User: The target is the cysteine-rich CPCC domain-containing protein from Actinomycetes.

Target sequence: MDTPAKYPCPCCGHRTYTERPGSYEICSVCFWEDDDIQLRWPDRPGGANSLSLIDAQRAYAEMGAMEYRFTGIVRMAAPDEPLDDGWRPIDLTVDDFEPMGTGHAPWPADPTALYWWRPTFWRRRS

Starting nanobody, numbered sequentially: QVQLVESGGGLVQAGGSLRLSCAASGRTSSIDLVGWFRQAPGKERDIVAAIKRRRGKAYYADSVKGRFTISRDNAKNTVYLQMNSLKPEDTAVYYCNAVYIDDETYEYYDSWGQGTQVTVSS

Advisor: All structures and binding effects discussed here are computed predictions, not measurements.

User: What does D32Y in the binder's CDR1 do?

Advisor: It is predicted to diminish binding greatly. Asp32 sits near the target's Glu33, and tyrosine removes that pairing of like charges, yet the design finds no reliable pose. The ring may be too bulky here.

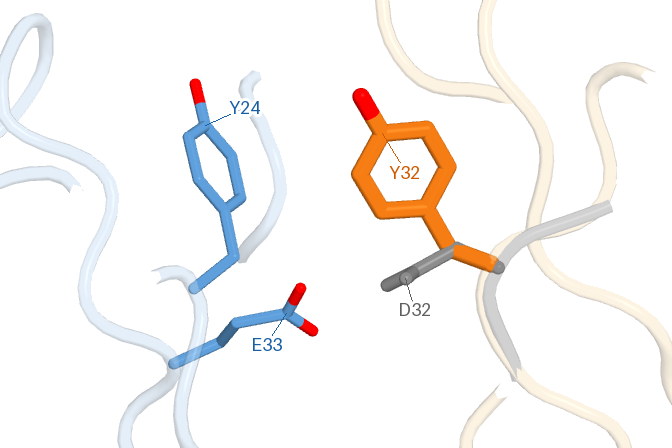
D32Y near target Tyr24 and Glu33, overlaid on the parent's pose, with the old side chain gray, the new one orange and target residues blue. Each close-up shows one of several predicted models, with close polar atoms joined by dashes; the text counts only contacts that most of the models share.

User: And K52R, in CDR2?

Advisor: This design is much less likely to bind, by the model. Lys52 lies against the target's Ile26 and forms a salt bridge with its Glu33. Arginine keeps the charge, but the model cannot place the design confidently, suggesting that the broader tip fits poorly.

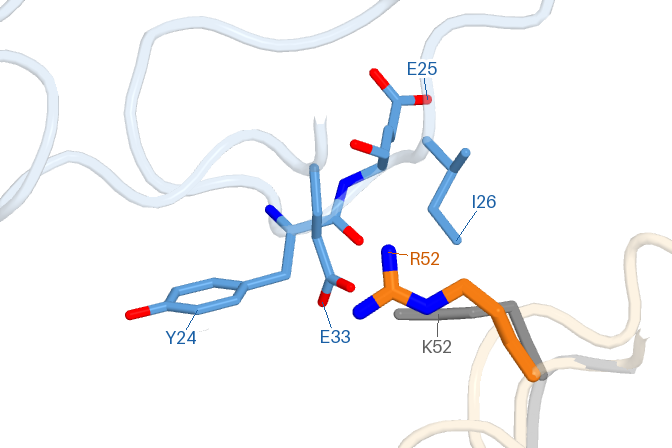
K52R overlaid on the parent's pose, beside target Ile26 and Glu33.

User: What about R55K in CDR2 together with I101V in CDR3?

Advisor: The pair is predicted to boost binding greatly, and this design becomes the parent. Arg55 hydrogen-bonds to the backbone of target Ser23, whereas Lys55 has no stable partner, and neither residue at 101 has one. The contacts don't explain the gain, and neither edit can be credited alone.

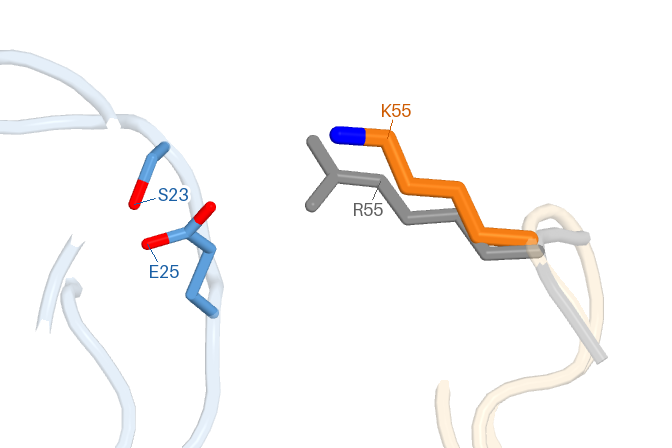
R55K near target Ser23 and Glu25.

User: How does Y59H in CDR2 fare?

Advisor: It makes a far poorer predicted binder. Tyr59 rests on a hydrophobic patch formed by the target's Ile26, Phe31 and Ile73. Histidine reaches the same residues, but its smaller, more polar ring may cover them less well.

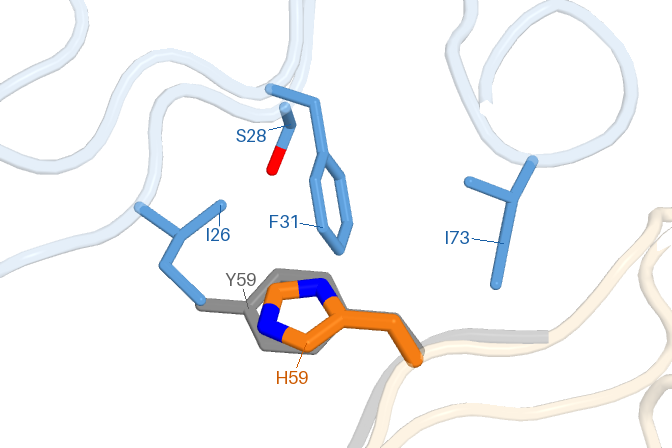
Y59H beside target Ile26, Phe31 and Ile73.

User: Suppose we combine L33I in CDR1 with Y106S in CDR3?

Advisor: The predicted effect is strongly negative. In the parent, Leu33 leans on target Ile26 and Tyr106 grazes target Arg44. The edited design has no dependable pose, and the cause could be altered branching at 33, the missing ring at 106, or both.

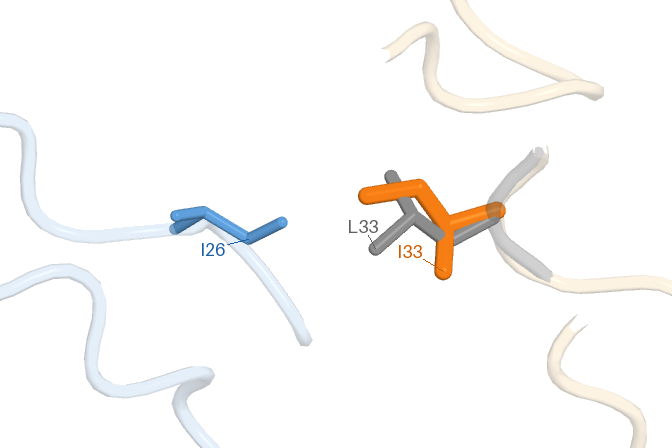
L33I overlaid on the parent's pose, next to target Ile26.

User: And D32S with Y108G, in CDR3?

Advisor: Together they are predicted to be deleterious. Ser32 removes the like charge and only brushes target Glu33. Gly108 trades tyrosine's packing against target Gly47 and Ala48 for a backbone hydrogen bond to Gly46. Losing the ring may outweigh any relief, though the edits aren't separated.

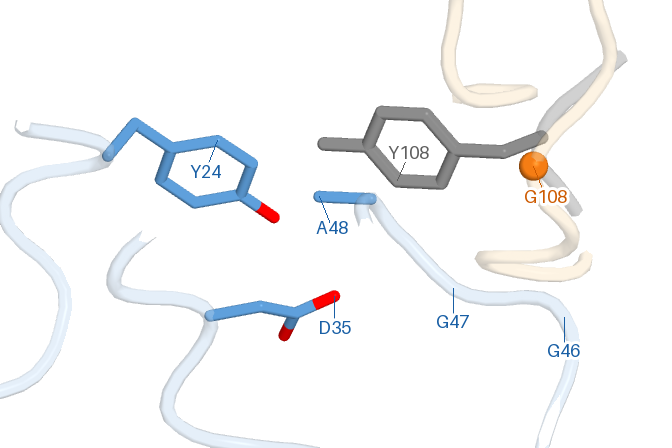
Y108G near target Gly46, Gly47 and Ala48.

User: What happens with S30D in CDR1?

Advisor: The design is a better predicted binder and takes over as parent. Neither Ser30 nor Asp30 makes lasting contact with the target, so the effect is probably indirect. In CDR3, Tyr106 gains backbone hydrogen bonds with target Arg44 and Gly47, and Tyr108 settles against Gly46.

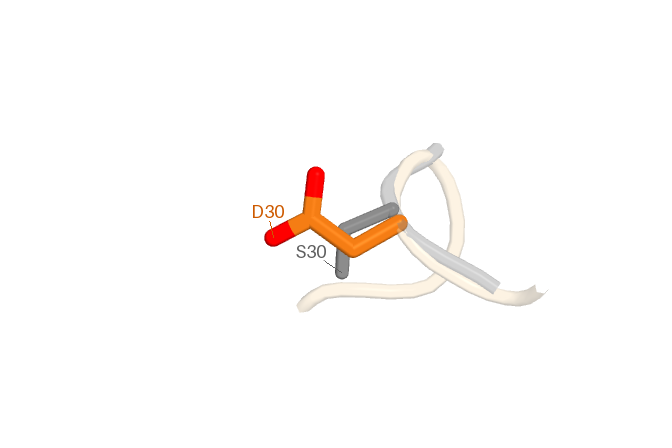
S30D, with no target residue close enough to draw.

User: What if K55R and V101I restore those two original residues?

Advisor: That is predicted to diminish binding sharply. In this parent, Lys55 forms a salt bridge with target Glu19. Arg55 keeps it and adds contacts with Ser23, Tyr24 and Glu25, while Ile101 meets target Gly46 where valine meets Gly47. However, the pose shifts: binder Leu33 leaves Ile26, and Lys52 loses its hydrogen bond to the target's Tyr24 backbone. Extra local contacts may come at the expense of overall fit.

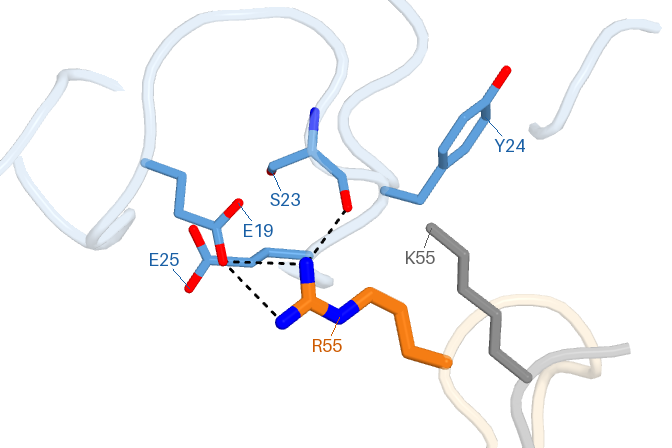
K55R near target Glu19, Ser23, Tyr24 and Glu25, with the parent overlaid on the new pose.

User: What does Y106N do?

Advisor: It is predicted to be neutral, so the parent keeps Tyr106. Asparagine preserves the packing against target Ile37 and the backbone hydrogen bonds with Arg44 and Gly47, and adds a hydrogen bond to Asp35. Much of this position's role seems not to require a ring.

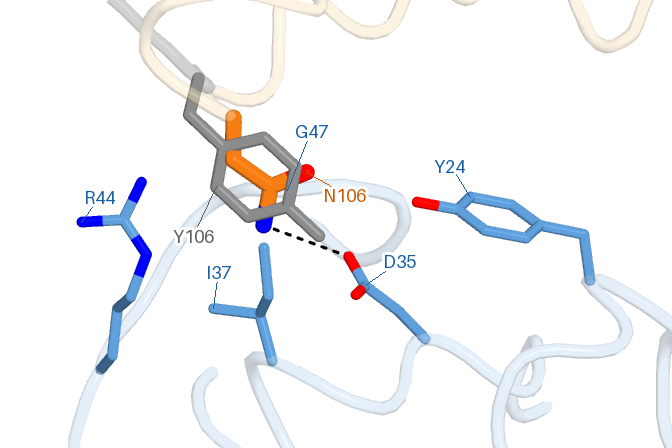
Y106N among target Asp35, Ile37, Arg44 and Gly47.

User: How about Y59K?

Advisor: By the model, this design is far less likely to bind. Lysine retains tyrosine's three hydrophobic partners and adds hydrogen bonds to target Ser28 and the Ile26 backbone. A flexible, charged chain is probably a poor substitute for a flat ring on this patch.

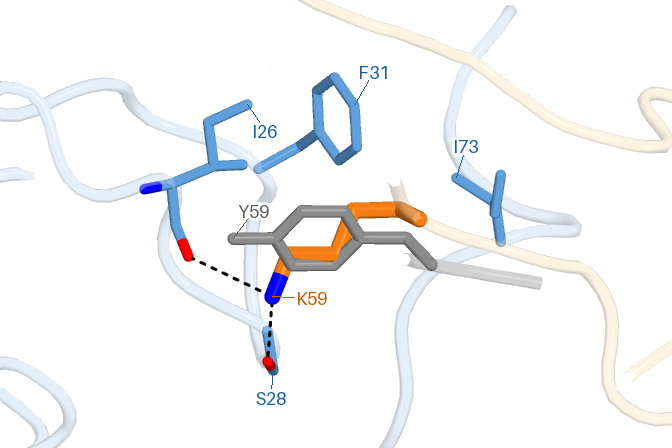
Y59K beside target Ile26, Ser28, Phe31 and Ile73.

User: And Y108D?

Advisor: The predicted effect is negative. Tyr108 lies along the target's Gly46, Ala48, Asn49 and Ser50 and hydrogen-bonds to its Arg69. Aspartate holds none of these, and binder Tyr106 loses its contacts with Ile37, Arg44 and Gly47. The ring may help seat this stretch of CDR3.

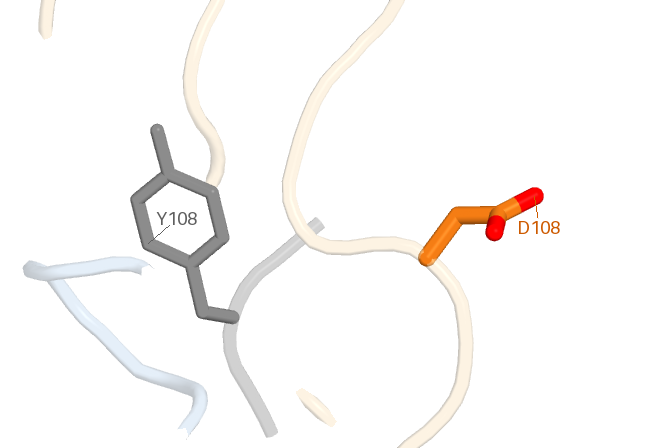
Y108D, with the parent overlaid on the new pose and no target residue close enough to draw.

User: What about V99E in CDR3?

Advisor: This edit is predicted to be beneficial and is carried forward. Val99 only skims target Ala48, whereas glutamate forms a salt bridge with Arg69, plausibly because it has both the reach and the complementary charge. The binder's framework Glu44 also gains a hydrogen bond to target Tyr68.

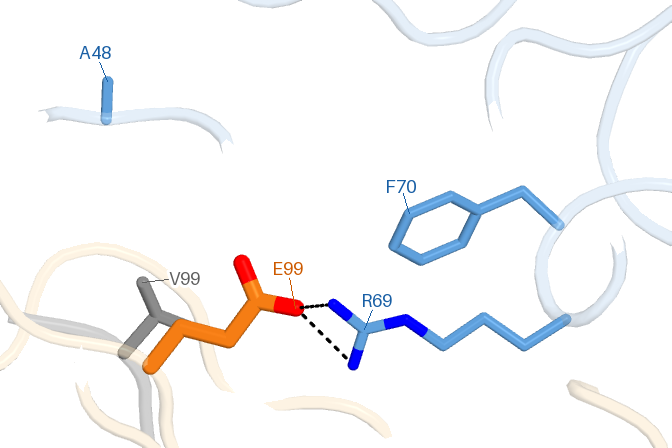
V99E near target Ala48, Arg69 and Phe70.

User: How does Y59F compare?

Advisor: It gives a much poorer predicted binder. Phenylalanine keeps the contacts with target Ile26, Phe31 and Ile73 and adds Ser28, but binder Leu33 moves from Ile26 to Phe70, and binder Glu44 loses Tyr68. Tyrosine's hydroxyl appears to matter, although no hydrogen bond to the target explains why.

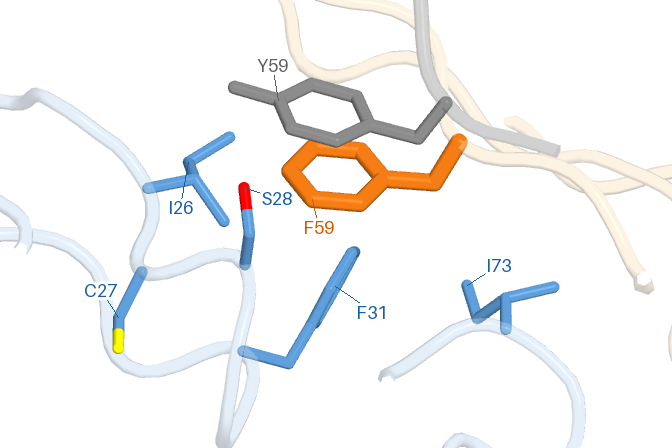
Y59F beside target Ile26, Ser28, Phe31 and Ile73.

User: And Y108A?

Advisor: It is predicted to be strongly deleterious. Alanine touches target Gly47 and makes a backbone hydrogen bond with Gly46, but gives up tyrosine's contacts with Asn49, Ser50 and Arg69. Binder Tyr106 also loses hydrogen bonds to target Tyr24 and Asp35. A short side chain apparently cannot span this surface.

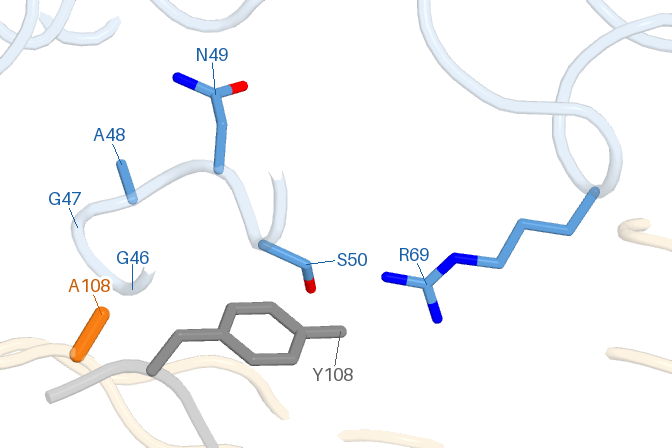
Y108A beside the target's Gly46 to Ser50 loop and Arg69.

User: What does Y59M do?

Advisor: The predicted effect is strongly negative. Methionine meets the same target residues as tyrosine, Ile26, Phe31 and Ile73, so the contacts say little about why. Being hydrophobic does not seem to be enough here.

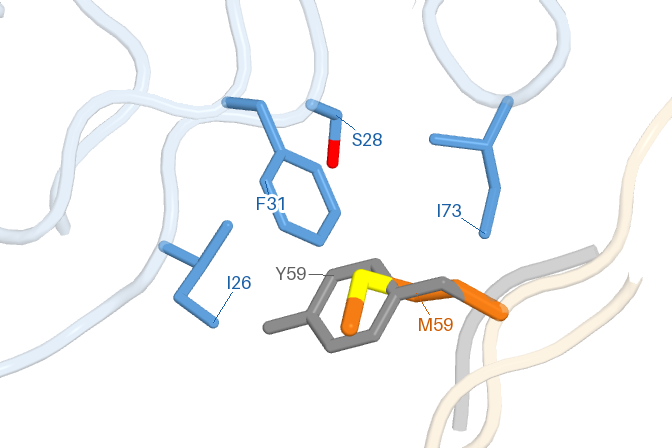
Y59M against target Ile26, Phe31 and Ile73.

User: And Y59G?

Advisor: It is predicted to diminish binding severely. Without a side chain, position 59 loses target Ile26 and scarcely reaches Phe31 and Ile73. The pose shifts, with binder Ala50 and Lys52 now contacting Phe31, perhaps compensating for the space left by the ring.

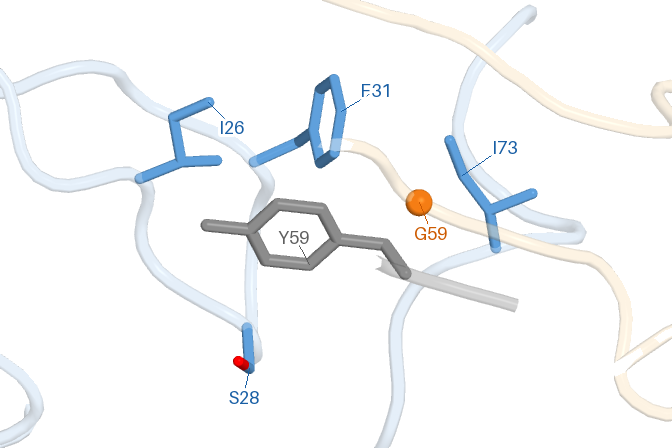
Y59G near target Ile26, Phe31 and Ile73.

User: Which design is best overall, and what does this target want from a binder?

Advisor: The best carries S30D, R55K, V99E and I101V, and is a far better predicted binder than the start, with a confidently modelled interface.

Final sequence: QVQLVESGGGLVQAGGSLRLSCAASGRTSDIDLVGWFRQAPGKERDIVAAIKRRKGKAYYADSVKGRFTISRDNAKNTVYLQMNSLKPEDTAVYYCNAEYVDDETYEYYDSWGQGTQVTVSS

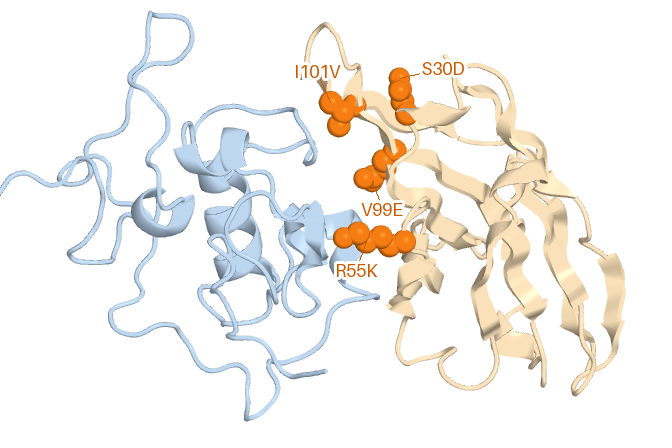
The final complex, with the target pale blue, the binder pale orange and the side chains that differ from the start as orange spheres.

The predictions favor tyrosine at binder position 59, covering the target's Ile26, Phe31 and Ile73, with Leu33 and framework Ile47 packing nearby. They favor lysine at 52, paired with target Glu33. Around target Arg69, they favor the acidic Glu99, which joins binder Asp110, and a tyrosine at 108 that also lies along the target's Gly46 to Ser50 loop. Position 106 bonds to that region through its backbone and accepts tyrosine or asparagine. Asp30 is preferred, as are Lys55 and Val101 as a pair, though their contacts don't show why.

The predictions argue against replacing Tyr59, even conservatively, and against shortening Tyr108, placing arginine at 52 or putting tyrosine at 32. A like charge nearby or an added hydrogen bond is not, by itself, a dependable guide to predicted binding on this surface.